# Side-chain changes in a minibinder against a bacterial methylated-DNA--[protein]-cysteine S-methyltransferase

The target was a bacterial methylated-DNA--[protein]-cysteine S-methyltransferase.

Target sequence: MADPAGFRFDLPRGPIYGWFSRSGLYALRLPTPENRFERISVLHSSVNDHRVWALHDALEAYFAGVRTDFADVPLDLSSGTTFQQAVWSAARDIPWGTRISYGELARRISKPRAARAVGQALGANPVPLVVPCHRILAGNGRLGGFGCGLDWKRDLLALEGMAPVASADA

Starting binder sequence: RLRTASRDVTPRPAADPTDGNPYAAEVDLSELLPPEKRRRFLVDIEPLDREPQAVEYMIDGDRLDIFARAGGRYRVTAAWPD

Structure prediction before any mutation:
Amino acid sequence: MADPAGFRFDLPRGPIYGWFSRSGLYALRLPTPENRFERISVLHSSVNDHRVWALHDALEAYFAGVRTDFADVPLDLSSGTTFQQAVWSAARDIPWGTRISYGELARRISKPRAARAVGQALGANPVPLVVPCHRILAGNGRLGGFGCGLDWKRDLLALEGMAPVASADA
Amino acid sequence: RLRTASRDVTPRPAADPTDGNPYAAEVDLSELLPPEKRRRFLVDIEPLDREPQAVEYMIDGDRLDIFARAGGRYRVTAAWPD
């Protein structure tokens, strides 16, 4: 079990919640109507945890429009299967302001026929934004899915300077 | 640099206890944290009468609710950058 250092960082759209274990960030939640009142567990001091403050600085910069790739944030992805961890690690390499398809990500992990399974693994991403699952789109630039909702996916892509993306269903 | 403010509280048995945390307290954040610093701050809660145990909290505006496994005194610390 993790020794949590939970934290909350307020945005105009609502709070971001996050949790570090001793090994790294293991959960991050963007604000949604469903998580407006999240309980935050603290055992390990968040106030004295330099990783928490560093992530706060990076999140503030990112949402102010500064190019931020979160590369120095230590992650604890041990809750995932081997396949999920491979997907999340490969997604982490996608640069700010760029996008790829699910099929392209599947190829990068040497599983070229696994695009649907890649999509499922991205939907289970415990640390959206830091593992940039919003940068993976369906074919022809369609959004696909996003665990925090498609409005958030559109907003993150726009913040990174990418053109608006329409739902494939239209 | 970091600024801090602290307040000690004594959670009491909750009227509607939840799993694992039958004690509750409430703190008015306006007493700990300048209003202009609400954008970026952290909260720690530590028991003063026993070894460290996980404590949960929840924030709604100025209301900070604390959920604890045991009674006794707890120190609530708010911290924010200057």

All structures and binding effects described here, however plausible, were computed rather than measured.

## The binder's loops and central strands

Round 1 introduced p.Arg39Ser, p.Ala54Leu and p.Pro81Lys, and predicted engagement of the target intensified. Binder loop residue Ala54 had only grazed target Val42 and Leu43, whereas the larger leucine rested against target Pro4 and Ser41. Binder Ser39 gave up a salt bridge to target Glu60, and Lys81 kept proline's contact with target Trp53. Added nonpolar contact may have helped, although no change was isolated. All three were carried forward as the running best.

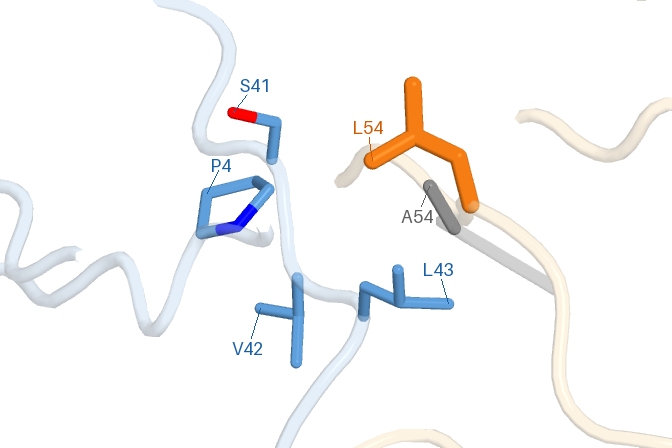
Binder p.Ala54Leu beside target Pro4, Ser41, Val42 and Leu43, with the old side chain gray, the new one orange and target residues blue. Only one of the repeated predictions is pictured each time, with dashes for its possible hydrogen bonds; some don't hold up in repeat predictions, and the text doesn't count them.

Round 2 combined p.Arg40Asn, p.Leu54Arg, p.Asp60Leu and p.Lys81Glu. Versus the running best, the variant was predicted to bind far worse, and it could not be placed reliably. Binder Arg40 had formed salt bridges from its loop to Asp57 and Glu60 on a target helix, which a short, neutral asparagine cannot do. The other changes affected residues that had touched target Pro4, Ser41, Phe37 and Trp53.

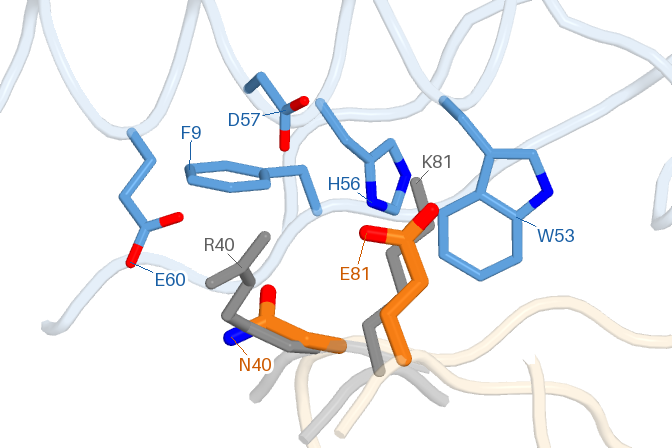
Binder p.Arg40Asn and p.Lys81Glu with target Trp53, His56, Asp57 and Glu60.

In round 3, the computed outcome for p.Leu42Met, p.Gln53Phe, p.Val55Gln and p.Glu56Lys was a large loss against the running best. No dependable complex emerged. Binder Leu42, on strand 3, had sat among the hydrophobic target residues Phe7, Val47, Val52 and Trp53. Binder Glu56, on strand 4, had paired with target Arg39, so lysine plausibly replaced attraction with repulsion.

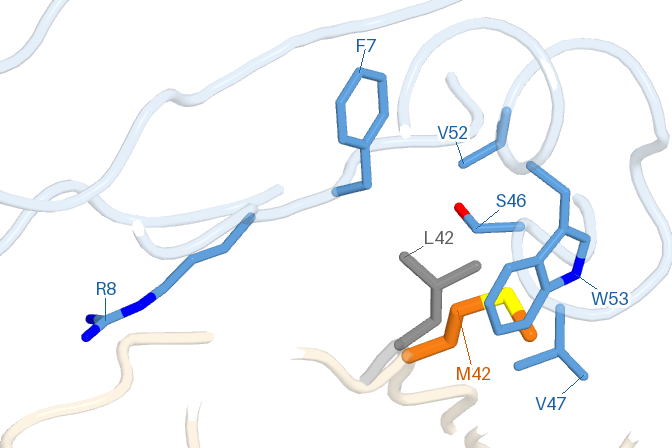
Binder p.Leu42Met, laid onto the earlier design's pose, with target Phe7, Val47, Val52 and Trp53.

Round 4 made p.Ile45Phe, p.Met58Arg, p.Asp60Glu and p.Lys81Ala, and predicted affinity was severely compromised. The binding geometry was uncertain. Binder Met58 and Asp60 had both leaned on target Phe37, and Lys81 on target Trp53. A new positive charge near target Arg39, or reduced cover of the tryptophan, could have contributed.

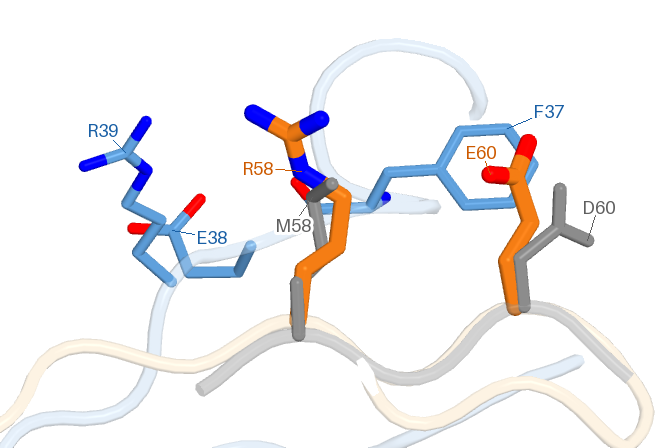
Binder p.Met58Arg and p.Asp60Glu, laid onto the earlier design's pose, with target Phe37, Glu38 and Arg39.

## Binder strand 4 and the target's Arg39 to Val42 segment

In round 5, p.Arg38Gly, p.Phe41Met, p.Glu56Leu and p.Ile59Ala seemed to hurt predicted binding badly, leaving no credible docked structure. Binder Arg38 and Phe41 had been peripheral. However, leucine could not reproduce the salt bridge from binder Glu56 to target Arg39, and alanine offered less surface than Ile59 had presented to target Arg8.

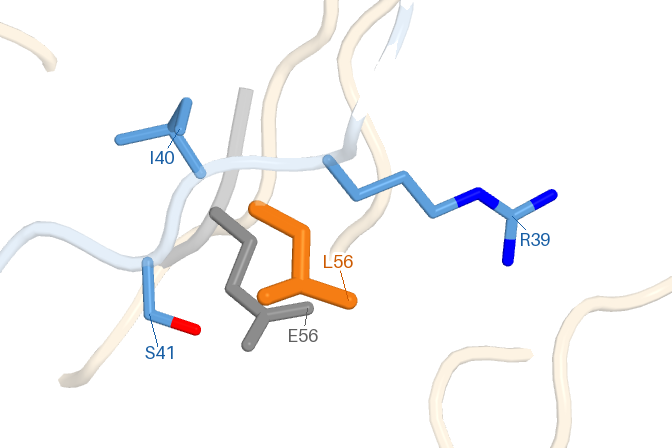
Binder p.Glu56Leu with target Arg39, Ile40 and Ser41.

Round 6 placed p.Leu2Glu, p.Ser39Ala and p.Glu56Thr in the binding region, which strongly disfavored modelled binding. Binder Thr56 touched target Ile40 and Ser41 but lacked the salt bridge to target Arg39, and binder Glu2 put a charge against target Trp53 where leucine had been. A new backbone hydrogen bond between binder Ala39 and target Asp10 apparently did not compensate.

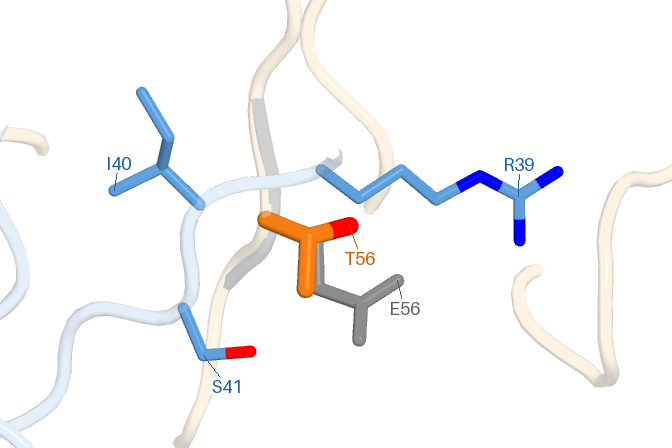
Binder p.Glu56Thr with target Arg39, Ile40 and Ser41.

With p.Ala25Val, p.Asp28Arg and p.Val55Thr in round 7, predicted engagement persisted essentially unchanged. Binder positions 25 and 28, on strand 2, had no lasting target contact before or after. Binder Thr55 kept valine's hydrogen bond to target Val42, probably because that bond joined backbone atoms and both side chains suit a strand. The changes were not retained.

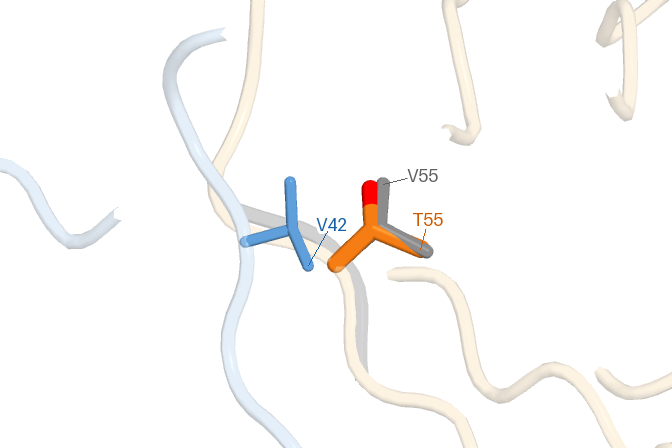
Binder p.Val55Thr with target Val42.

Round 8 tested p.Arg40Thr, p.Leu54Ile and p.Tyr57Glu, and the variant was predicted to bind far worse than the running best. Binder Thr40 scarcely reached the target helix and lost both salt bridges. Binder Glu57 kept the backbone bond to target Ile40 and gained a salt bridge to target Arg8 and a hydrogen bond to target Tyr17, but lost tyrosine's packing against Ile40. Hydrogen bonds from binder Asp44 to target Ser45 and from binder Ile59 to target Arg8 also disappeared. The new polar contacts seemingly did not repay these losses.

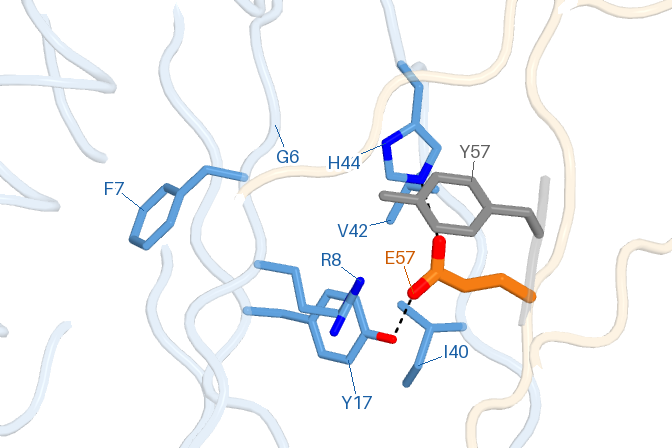
Binder p.Tyr57Glu with target Arg8, Tyr17, Ile40 and Val42.

For p.Pro52Leu, p.Gln53Asn and p.Glu56Asp in round 9, the modelled outcome was a large loss relative to the running best. Binder Asp56 retained the salt bridge to target Arg39 and added a hydrogen bond to target Ser41. Binder Leu52 reached target His44, while Asn53 remained marginal. The contacts did not explain the result.

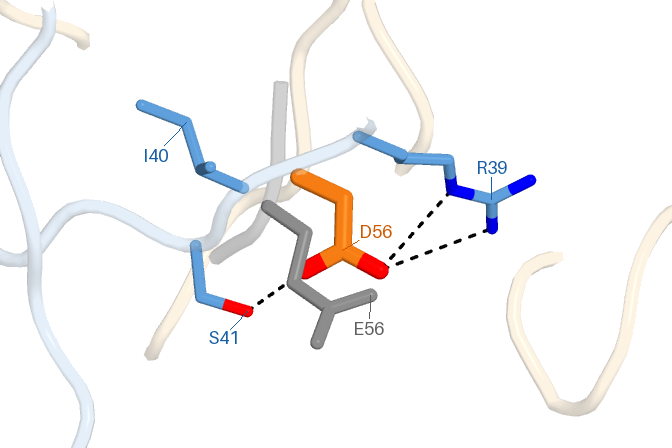
Binder p.Glu56Asp with target Arg39, Ile40 and Ser41.

Round 10 brought p.Leu54Val, p.Glu56Met, p.Asp60Gln and p.Lys81His, and expected affinity was heavily compromised. Binder Met56 still lay along target Arg39 and Ser41 but could not pair charges, and binder Val54 exchanged target Pro4 for Leu43. Binder Gln60 and His81 preserved the contacts with target Phe37 and Trp53, respectively. Filling the space at position 56 may have been insufficient without the charge.

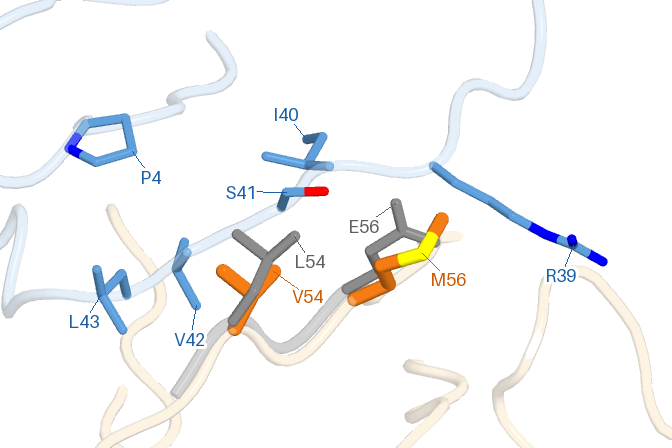
Binder p.Leu54Val and p.Glu56Met with target Pro4, Arg39, Ser41 and Leu43.

In round 11, p.Arg38Glu, p.Phe41Lys, p.Glu56Ala and p.Tyr57Leu appeared to hurt computed binding greatly. No trustworthy arrangement was obtained. Besides altering two fringe loop residues, the changes stripped binder strand 4 of the carboxylate that had met target Arg39 and the tyrosine that had covered target Ile40 and Val42.

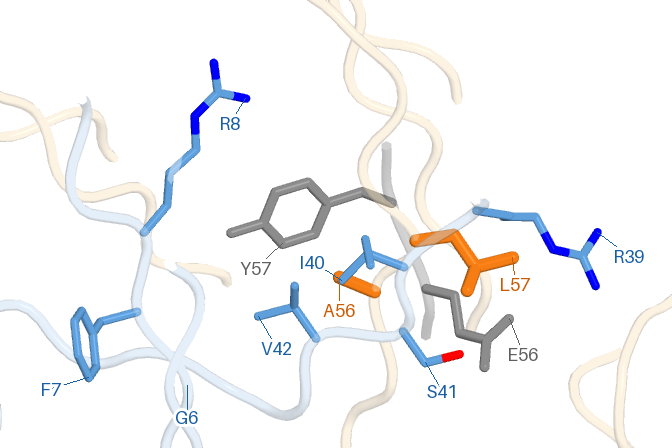
Binder p.Tyr57Leu and p.Glu56Ala with target Arg39, Ile40, Ser41 and Val42.

## The target helix and the interface rim

Round 12 introduced p.Leu2Ala, p.Asp19Thr, p.Arg40Leu and p.Tyr57Val, which sharply disfavored predicted binding and left the binder's position unresolved. Leucine could not replace the ionic links from binder Arg40 to target Asp57 and Glu60. The smaller binder residues Ala2 and Val57 probably also offered less surface to target Trp53 and to target Ile40 and Val42, respectively.

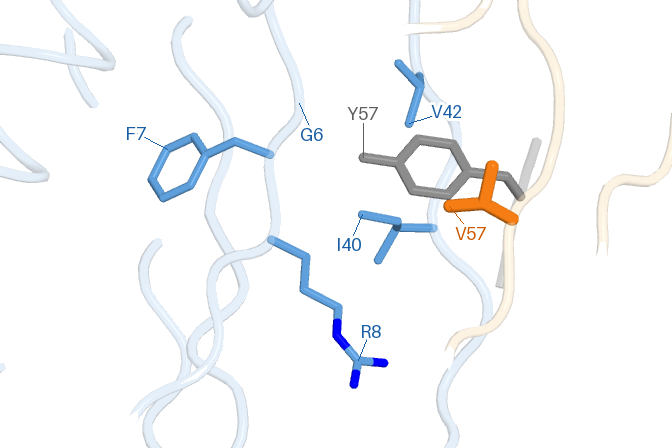
Binder p.Tyr57Val with target Phe7, Arg8, Ile40 and Val42.

With p.Leu42Arg, p.Glu56Asp and p.Tyr57Ile in round 13, modelled engagement waned steeply, and no reliable complex was found. Arginine at binder position 42 would have brought a charge into the hydrophobic patch around target Val47, Val52 and Trp53, a likely penalty. Its effect could not be separated from shortening binder Glu56 and removing the Tyr57 ring.

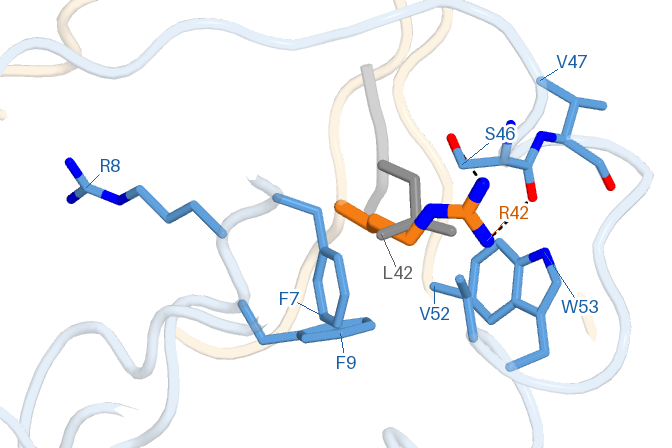
Binder p.Leu42Arg with target Phe7, Val47, Val52 and Trp53.

Round 14 combined p.Ala5Leu, p.Thr18Glu, p.Asp19Asn and p.Gln53Glu. Versus the running best, the variant was predicted to bind better. Binder loop residue Glu18 formed a salt bridge with target Arg39, where threonine had made a hydrogen bond. Binder Leu5 had no consistent target contact, and Asn19 and Glu53 stayed at the margin. Among other shifts, binder Leu42 gained contact with target His56, and binder Arg40 with target Phe9. A second acidic partner for target Arg39 was a plausible but unisolated cause. All four changes entered the running best.

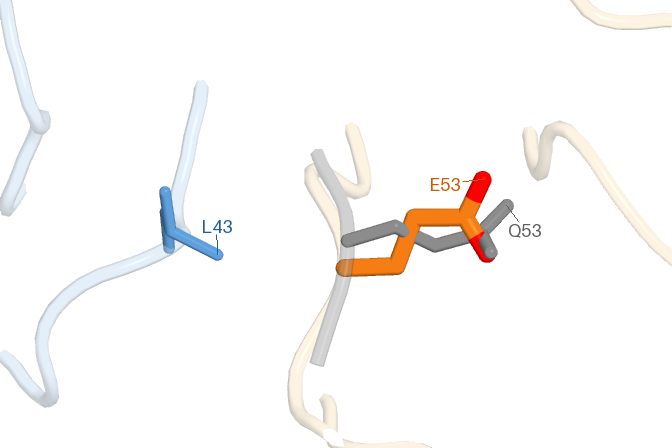
Binder p.Gln53Glu with target Leu43.

In round 15, the predicted outcome for p.Arg40His, p.Asp44Asn, p.Met58Trp and p.Lys81Tyr was a large loss against the new running best. The variant could not be positioned with confidence. Histidine, shorter and mostly neutral, was unlikely to sustain the salt bridges of binder Arg40. Asparagine may have disturbed the hydrogen bonds from binder Asp44 to target Ser45 and the backbone of target Ser46 and Val47.

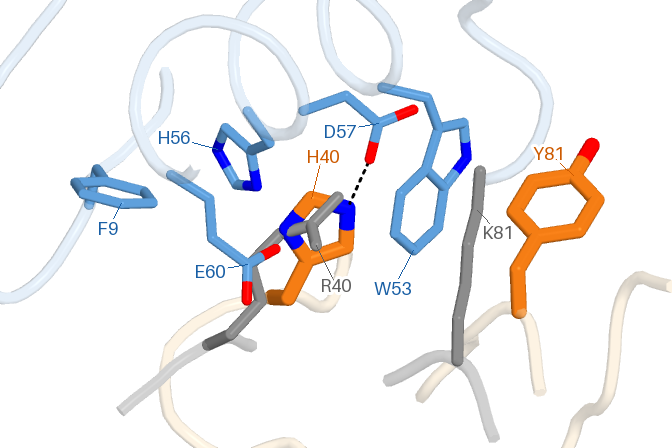
Binder p.Arg40His and p.Lys81Tyr with target Phe9, Trp53, Asp57 and Glu60.

Round 16 made p.Glu18Asp, p.Leu42Ala, p.Leu54Ile and p.Phe67Met, and computed affinity was greatly compromised. Binder Ala42 still touched target Val47 and Trp53 but no longer reached Val52 or His56, and binder Ala79 lost target Trp53. Binder Asp18 and Met67 maintained their interactions with target Arg39, and Ile54 kept target Pro4, suggesting that an underfilled hydrophobic patch contributed.

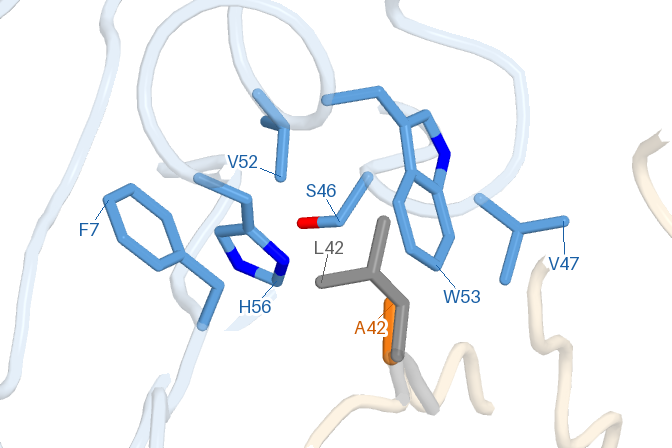
Binder p.Leu42Ala with target Val47, Val52, Trp53 and His56.

## The whole interface

The best design came from round 14 and was predicted to bind far better than the start, with a confidently modelled interface. It carried p.Ala5Leu, p.Thr18Glu, p.Asp19Asn, p.Arg39Ser, p.Gln53Glu, p.Ala54Leu and p.Pro81Lys.

Final binder sequence: RLRTLSRDVTPRPAADPENGNPYAAEVDLSELLPPEKRSRFLVDIEPLDREPELVEYMIDGDRLDIFARAGGRYRVTAAWKD

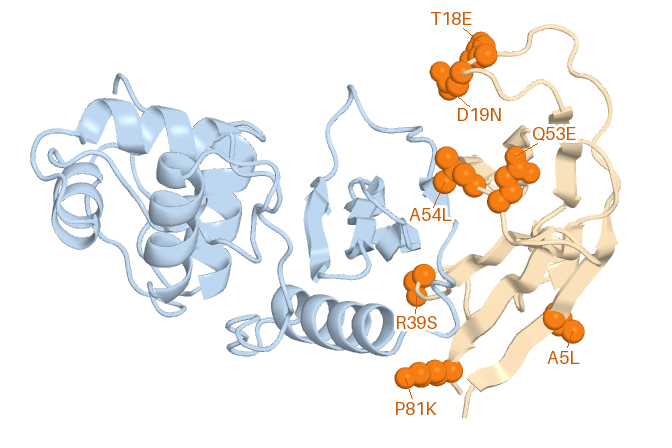
The final complex, with the target pale blue, the binder pale orange and side chains that differ from the start as orange spheres.

The predictions favored a binder strand paired through the backbone of positions 55 and 57 with target Val42 and Ile40, with Tyr57 covering both and Leu54 reaching target Pro4. They favored acidic binder residues Glu18 and Glu56 around target Arg39, and binder Arg40 opposite target Asp57 and Glu60. Binder Leu42 filled the hydrophobic patch, Asp44 hydrogen-bonded to the target's Ser45 loop, and Leu2, Ala79 and Lys81 flanked target Trp53.

Because changes always came in groups, these preferences were inferences. The predictions tolerated threonine at binder position 55 but disfavored every variant that replaced Arg40, Leu42, Glu56 or Tyr57, even conservatively. They argued against neutralizing or shortening those charged side chains, shrinking or charging position 42, and removing the aromatic ring at position 57.